Interviewer: The target is a type II toxin-antitoxin system YafQ family toxin from Gammaproteobacteria: MRRSCSRTSAYDVPAGRTHRFKKDVALARRRGKDLSKLRHILERLIAEEPLSDRHRDHPLIGDDVGRSECRVEPDWLLLYKLEGEDIIFERTGPHADLFR

The starting antibody Fv, with its heavy chain (HC) and light chain (LC) each numbered sequentially, is: VH: QVQLTESGPGLVAPSQSLSITCTVSGFSHWLYNDHWVRQPPGKGLEWLVVIEFDDYKAYNSALKSRLSISKDNSKSQVFLKMNSLQTDDTAMYYCARESEKDYWGQGTTLTVSS VL: DIELTQSPATLSVTPGDSVSLSCRASQSVSDYLHWYQQKSHESPRLLIKYADELESGIPSRFSGSGSGTDFTLSINSVETEDFGMYFCQQSRSSRRTFGGGTKLEIK

Folding the sequences together gives this model.
């Protein structure tokens, strides 16, 4: 169910992406992934709207503390972090590519 | 407050090239796809081309050899170029931005006439 | 390319009638099917995205259904402002396509 936001709430959080994220997206496209699925999740995260439980959005621990992970698909992950009022998209791809 | 405005030549002779600019205001992020769509007088919508948020481009199959799309992020502009115009290229040309919402310009008319 | 076939080409109705417009794809587009309205002398306006999601600001008398190859736009109790053209569009492929349109006109 899509949540209605005030006129000022969507995209209020500044959003960035790393150079590596851009390369990861290009690779995902070459592998035939449906980038509209990724875009939907990015839009919700930028708008600070909750993701459904199937995306398993959660903070990481250990050496990756300060970062979060969610699933675009079962073996297609998105890594991001929140820095103050900013969200920064860092990596996306299969688990093996991100955690080698 | 997002506004898209197309600017083009209006009238062009056959065999010439079309250049149309879409200027976008009130939009401040990178997560979007930009499209060009045309509509001949009294007819339906014909999708022409997209440039996606990862800079991937896709083109209408029948027109690919004559089309190009590019953008200048510093000016918030998207460009359509079409070569070898013929009279059946006469249409209203729209730019559209696909993002959290769907934004359309009001369109600009191109007439190709000898 | 994925062809979208809309039917009927023209639908003549009286305000207050309920109607359904059909869009059929030449191959599965999953739920990547969207509906646009275009009134005379206006730009297209998105009504329904992803087969059944109502766009913000669109009246609830509009609804969409279907998946795969067969899709329907429904208008419950047509109002005078609803007359115009309706187009389906698929985004399953990066190369988008529009259907040929259905004209909704006053009887």
């Amino acid at each position: 169910m899509r949540r209605s936001c005030s006129r000022t709430s969507a995209y209020d959080v500044p959003a960035g992406r790393t150079h590596r994220f851009k390369k990861d997206v290009a690779l995902a496209r070459r592998r035939g992934k449906d980038l509209s699925k990724l875009r939907h999740i990015l839009e919700r995260l930028i708008a600070e709207e909750p993701l459904s439980d199937r995306h398993r959005d959660h903070p990481l621990i250990g050496d990756d503390v300060g970062r979060s992970e969610c699933r675009v698909e079962p073996d297609w992950l998105l890594l991001y972090k929140l820095e103050g009022e900013d969200i920064i998209f860092e990596r996306t791809g299969p688990h093996a590519d991100l955690f080698r | 407050q997002v506004q898209l405005t197309e600017s083009g030549p209006g009238l062009v002779a056959p065999s010439q090239s079309l250049s149309i600019t879409c200027t976008v205001s009130g939009f401040s992020h990178w997560l979007y796809n930009d499209h060009w769509v045309r509509q001949p007088p009294g007819k339906g919508l014909e999708w022409l081309v997209v440039i996606e948020f990862d800079d991937y481009k896709a083109y209408n199959s029948a027109l690919k050899s004559r089309l190009s799309i590019s953008k200048d992020n510093s000016k918030s502009q998207v460009f359509l170029k079409m070569n070898s115009l013929q009279t059946d290229d006469t249409a209203m040309y729209y730019c559209a931005r696909e993002s959290e919402k769907d934004y359309w310009g009001q369109g600009t008319t191109l007439t190709v006439s000898s | 390319d994925i062809e979208l076939t809309q039917s009927p080409a023209t639908l003549s109705v009286t305000p207050g009638d309920s109607v359904s417009l059909s869009c059929r794809a030449s191959q599965s587009v999953s739920d990547y099917l969207h509906w646009y309205q275009q009134k005379s002398h206006e730009s297209p306006r998105l009504l329904i995205k992803y087969a059944d999601e109502l766009e913000s600001g669109i009246p609830s008398r509009f609804s969409g259904s279907g998946s795969g190859t067969d899709f329907t736009l429904s208008i419950n109790s047509v109002e005078t402002e609803d007359f115009g053209m309706y187009f389906c569009q698929q985004s399953r492929s990066s190369r988008r396509t529009f259907g040929g349109g259905t004209k909704l006109e006053i009887k």

Designer: All structures and effects on binding here are computed, and none has been tested experimentally.

Interviewer: The first step makes three HC swaps: L to V at position 31, N to Q at 33 and F to W at 53. What happens?

Designer: The variant ranks far lower, with no reliable binding arrangement. In the starting design, HC L31 rests against the target's R39, L42 and E43, HC N33 grazes R39, and HC F53 meets V25 and R39. Tryptophan may be too bulky there, but the swaps can't be judged separately.

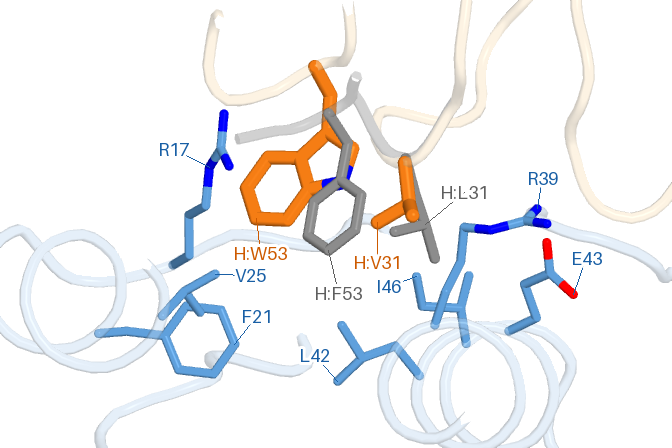
HC L31V and F53W, overlaid on the earlier pose near target V25, R39, L42 and E43, with old side chains gray, new ones orange and target residues blue. Each close-up shows one of several predicted models, with close polar atoms joined by dashes; only those that persist from model to model count as bonds in the text.

Interviewer: What about Y to I at LC position 32?

Designer: It is a much poorer predicted binder, and its placement becomes uncertain. The tyrosine hydrogen-bonds to the target's D34 and S36 and leans on D34. Isoleucine has neither its reach nor its hydroxyl, which probably explains the loss.

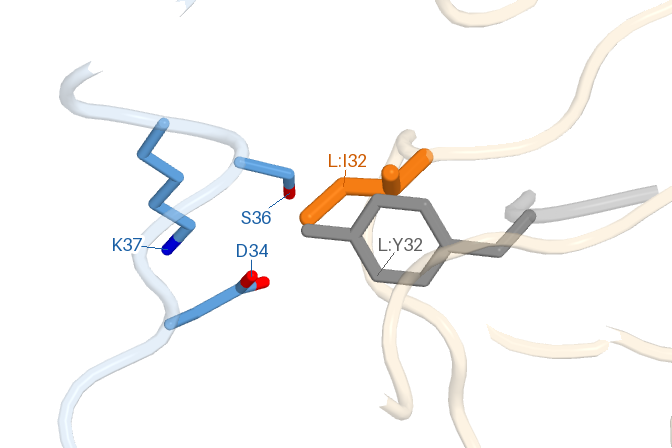
LC Y32I beside target D34, S36 and K37.

Interviewer: And Y to F at HC position 56?

Designer: That is expected to enhance affinity, and it becomes the reference, the design that later swaps build on. Both rings lie against the target's R29, as aromatic rings often do with arginine. The hydroxyl seems dispensable, though the contacts don't show why removing it helps.

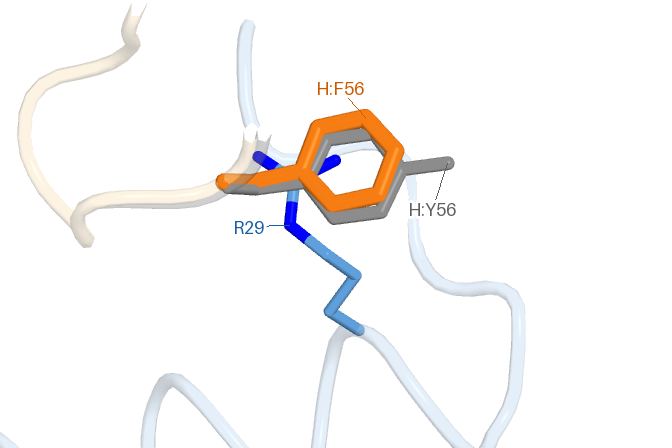
HC Y56F next to target R29.

Interviewer: Next come L to V at HC position 31, D to S at LC 31 and Y to K at LC 32.

Designer: Together they come out far behind in the prediction, with no dependable pose. LC D31 has no lasting target contact, whereas LC Y32 bonds to the target's D34 and S36. Losing the tyrosine is therefore a plausible cause, though this step doesn't isolate it.

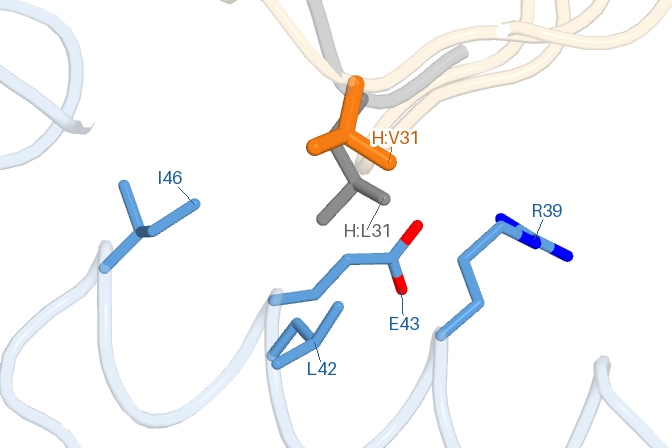
HC L31V, overlaid on the earlier pose near target R39, L42, E43 and I46.

Interviewer: How about F to M at HC position 53, with Y to S at LC 32 and S to I at LC 94?

Designer: This ranks far worse, and no convincing complex emerges. In the reference, HC F53 presses on the target's R39 and hydrogen-bonds through its backbone to R17, while LC S94 only brushes R29. Both HC F53 and LC Y32 lose their rings, so either could matter.

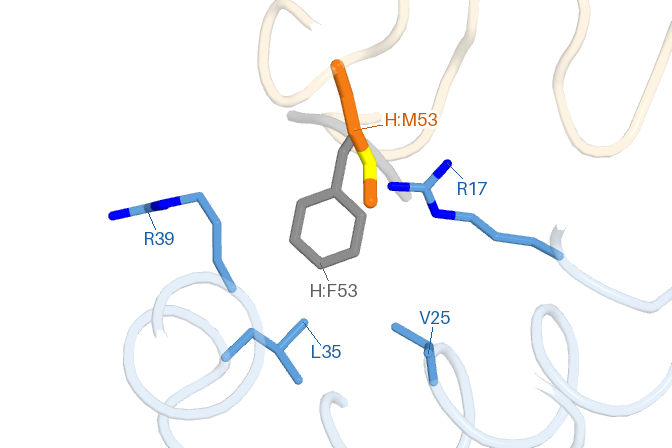
HC F53M among target R17, V25, L35 and R39.

Interviewer: What does L to V at HC position 31 do alone?

Designer: It gives a better predicted binder and the new reference. Valine keeps leucine's contacts with the target's R39, L42 and E43 and adds I46. Elsewhere, HC H29 reaches target I46, HC F53 meets L35, and the HC E100 backbone bonds to E43. The shorter side chain may let the antibody settle closer to this helix, a benefit hidden in the earlier combinations.

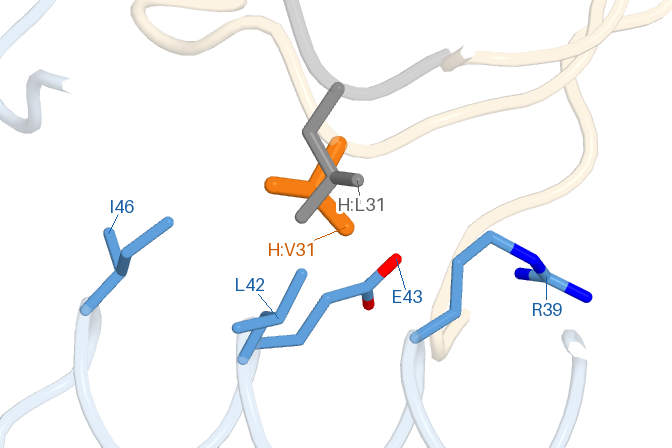
HC L31V against target R39, L42, E43 and I46.

Interviewer: Now take three HC swaps: F to Y at position 53, D to K at 54 and E to Q at 98.

Designer: They are expected to reduce affinity sharply, and the pose is unresolved. HC D54 and E98 form salt bridges with the target's R29 and R39, respectively. Lysine reverses one charge and glutamine removes the other, while tyrosine brings a hydroxyl toward the target's nonpolar V25 and L35. Any of these could contribute.

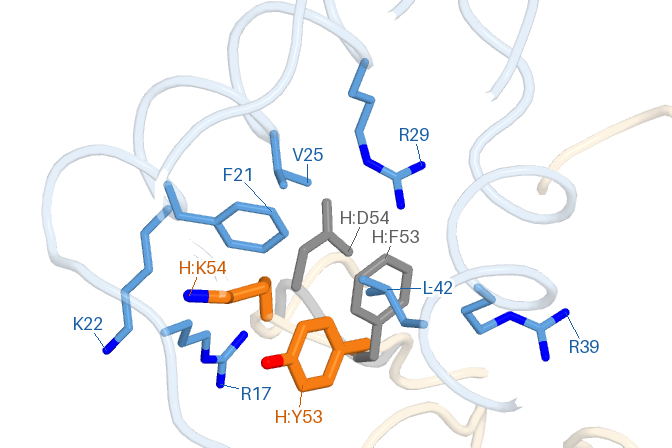
HC F53Y and D54K, overlaid on the earlier pose near target R17, V25, R29 and R39.

Interviewer: And Y to K at LC position 32 by itself?

Designer: It ranks far below the reference, without a trustworthy pose. Lysine might seem a natural partner for the target's acidic D34, but a flexible, charged chain apparently can't replace a rigid ring that both touches and hydrogen-bonds to that residue.

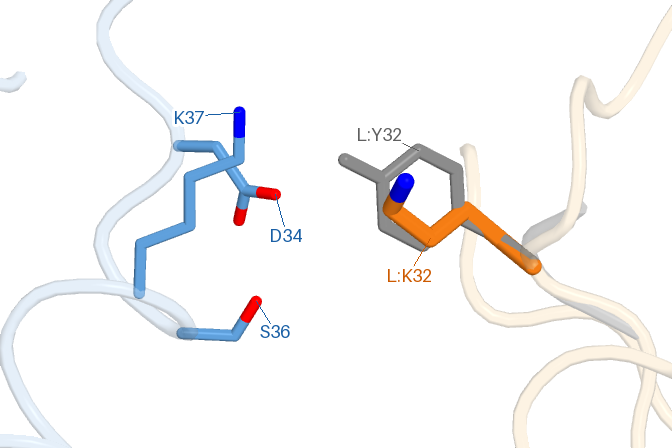
LC Y32K, overlaid on the earlier pose near target D34, S36 and K37.

Interviewer: What follows from S to N at HC position 99?

Designer: The design ranks lower. Serine skims the target's R39 and E43, while asparagine sits more firmly against E43. More contact isn't necessarily useful: the larger polar group may crowd the site without gaining a hydrogen bond.

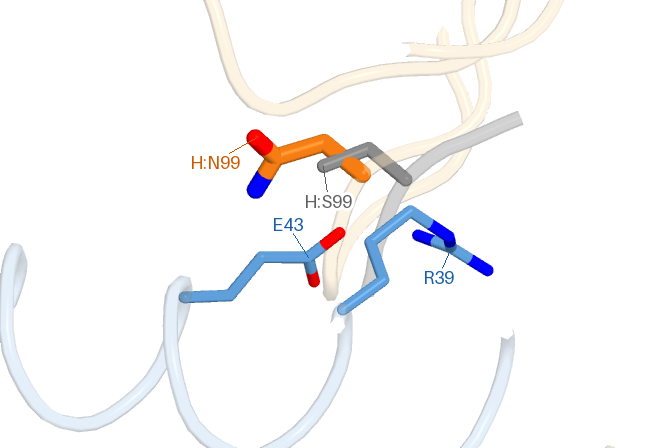
HC S99N beside target R39 and E43.

Interviewer: What about Y to D at HC position 32?

Designer: That is a far poorer predicted binder, with no settled position on the target. This tyrosine only lightly touches the target's R39 and E43, so direct contacts explain little. The ring may support its own loop, or aspartate may be repelled by E43.

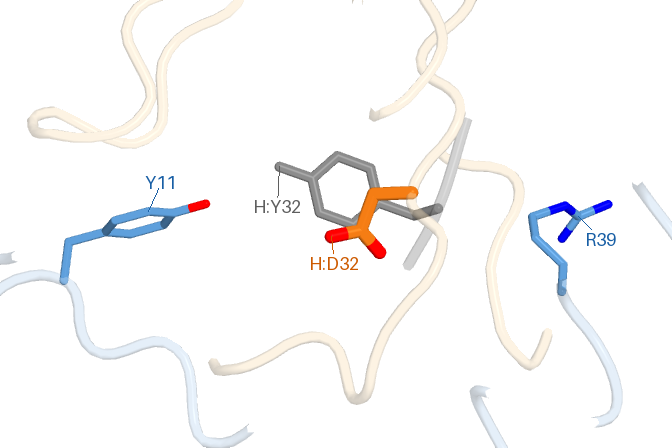
HC Y32D, overlaid on the earlier pose near target Y11 and R39.

Interviewer: And S to G at LC position 94?

Designer: It ranks about level, so the reference stays. Serine's faint contact with the target's R29 disappears, which suggests it contributes little.

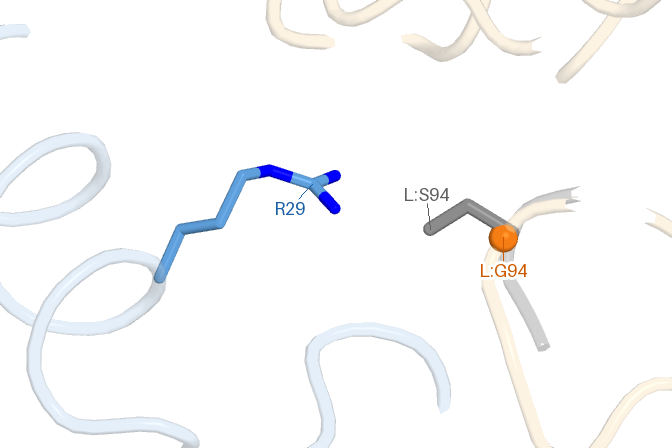
LC S94G near target R29.

Interviewer: Suppose that swap is S to R at LC position 94 instead.

Designer: It comes out behind in the prediction. Arginine finds no stable contact, but neither does glycine, so the lost touch is an unlikely cause. A positive charge near the target's R29 may be unwelcome.

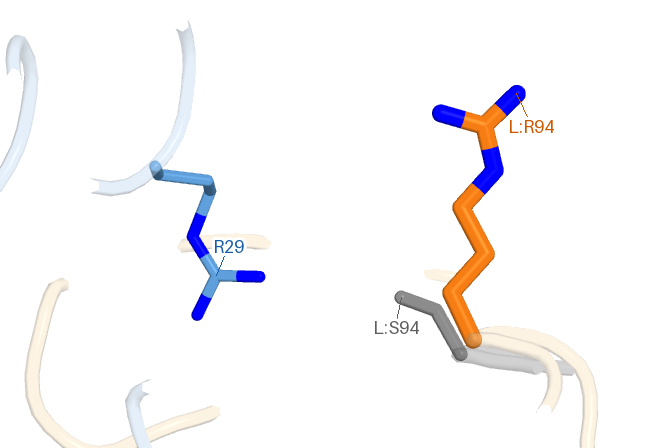
LC S94R near target R29.

Interviewer: The next step combines D to E at HC position 55, E to L at HC 100 and R to V at LC 95.

Designer: It ranks higher, and all three swaps enter the reference. HC E100 hydrogen-bonds to the target's H40 but sits close to the like-charged E43. Leucine gives up the H40 bond and removes that repulsion, while keeping the packing and backbone bond with E43. HC H29 also gains a hydrogen bond to target D12, and HC W30 gains contact with F21.

HC 55 and LC 95 make no consistent target contact before or after. Relief of repulsion is a reasonable guess, but no single swap can take the credit.

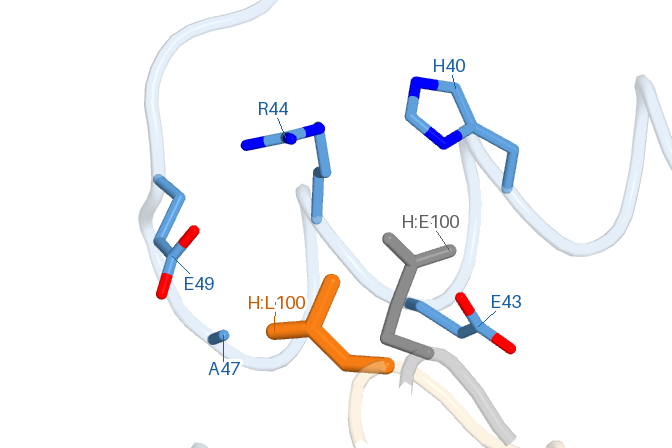
HC E100L among target H40, E43, R44 and A47.

Interviewer: How does E to N at HC position 98 fare?

Designer: It ranks worse. Glutamate lies along the target's R39 and forms a salt bridge with it. Asparagine still hydrogen-bonds to R39, but these neutral bonds apparently don't make up for the charge pairing.

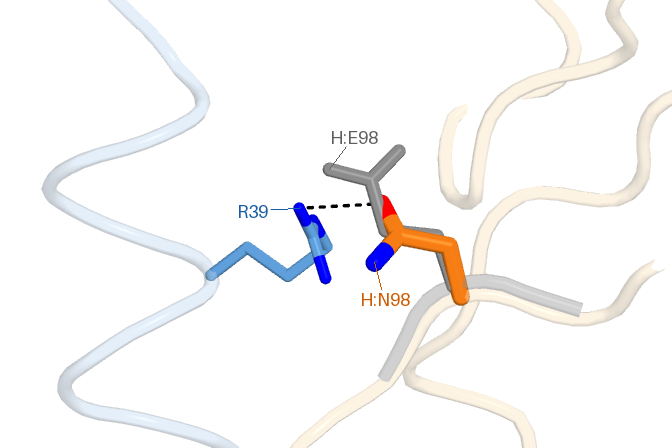
HC E98N beside target R39.

Interviewer: And D to H at HC position 54?

Designer: That is expected to reduce affinity greatly. Histidine keeps the contact with the target's V25 and adds L35, but loses the salt bridge to R29. HC E52 loses its own bridge to R29 too, and HC N33 slips off R39. The aspartate seems to organize a charge network that extra packing can't replace.

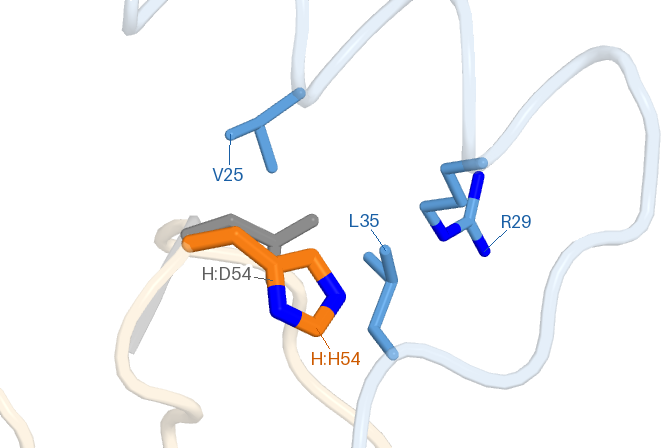
HC D54H among target V25, R29 and L35.

Interviewer: What about E to R at HC position 98?

Designer: It falls far behind in the prediction. The salt bridge is gone, arginine hardly meets the target's R39, and HC V31 loses contact with target E43. With asparagine, this suggests a trend: removing the negative charge costs something, and reversing it costs more.

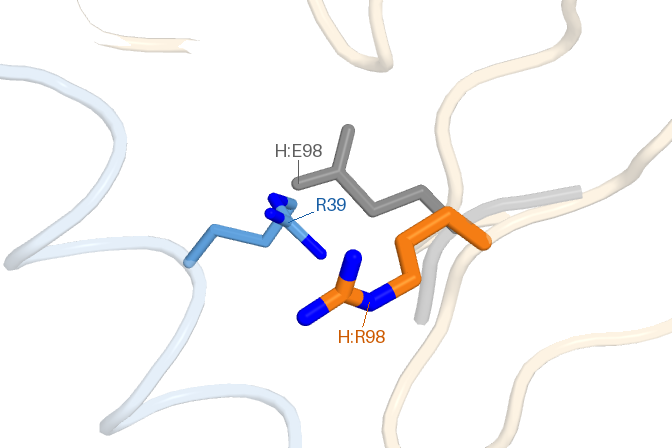
HC E98R facing target R39.

Interviewer: And F to G at HC position 56?

Designer: The result is a poorer predicted binder. Without the ring, only a glancing contact with the target's R29 remains. HC D54 picks up target L35, but that apparently doesn't compensate for uncovering the arginine.

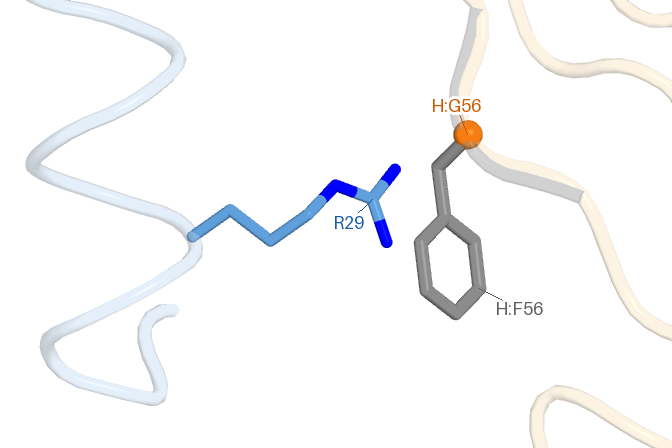
HC F56G next to target R29.

Interviewer: What about F to Y at HC position 53 and S to N at HC 99, with Y to F at LC 32?

Designer: The combination ranks far lower and yields no credible pose. HC 53 gains a hydroxyl near the target's V25 and L35, while LC 32 loses the one that bonds to target D34. The HC 99 swap already ranks worse alone, and the shares of the other two are unknown.

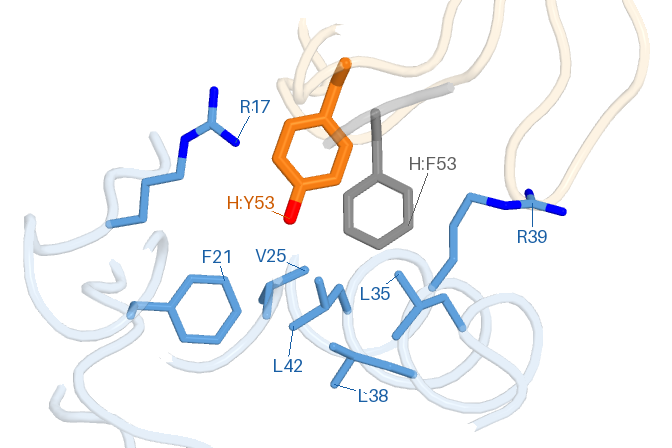
HC F53Y, overlaid on the earlier pose near target F21, V25, L35 and R39.

Interviewer: Which design comes out best overall?

Designer: The one carrying HC L31V, D55E, Y56F and E100L with LC R95V. It ranks far above the start, and its interface is predicted with confidence: VH: QVQLTESGPGLVAPSQSLSITCTVSGFSHWVYNDHWVRQPPGKGLEWLVVIEFDEFKAYNSALKSRLSISKDNSKSQVFLKMNSLQTDDTAMYYCARESLKDYWGQGTTLTVSS VL: DIELTQSPATLSVTPGDSVSLSCRASQSVSDYLHWYQQKSHESPRLLIKYADELESGIPSRFSGSGSGTDFTLSINSVETEDFGMYFCQQSRSSVRTFGGGTKLEIK

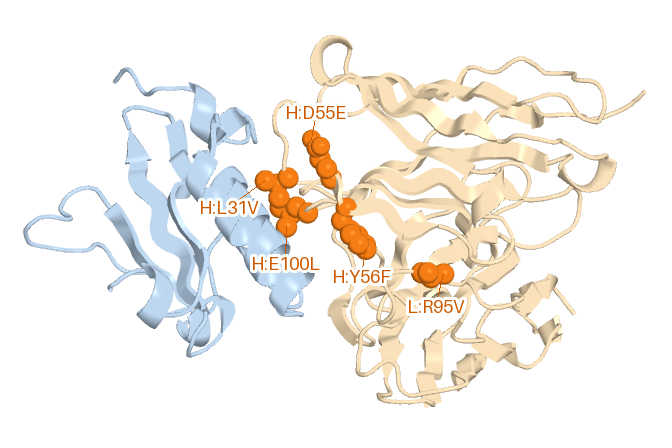
The final complex, with the target pale blue, the binder pale orange and side chains that differ from the start as orange spheres.

Interviewer: So what does this target want from a binder?

Designer: The predictions favor acidic partners for its arginines: HC E52 and D54 for R29, and HC E98 for R39. They also favor a ring against R29, with phenylalanine at HC 56 ahead of tyrosine and glycine.

Along the target helix bearing R39, L42, E43 and I46, compact valine at HC 31 is preferred to leucine. HC W30 covers the target's R17, F21, L42 and F89, and HC H29 bonds to D12, though neither is varied. HC F53 covers target V25, L35 and R39; its replacements all rank far lower, but only appear in combinations. LC 32 favors tyrosine, bonded to target D34.

The predictions argue against removing or reversing the charges at HC 54 and 98, replacing tyrosine at position 32 of either chain, enlarging HC S99 to asparagine, or putting arginine at LC 94. Near the target's E43, a neutral residue at HC 100 looks preferable to an acid, although that rests on a combined step.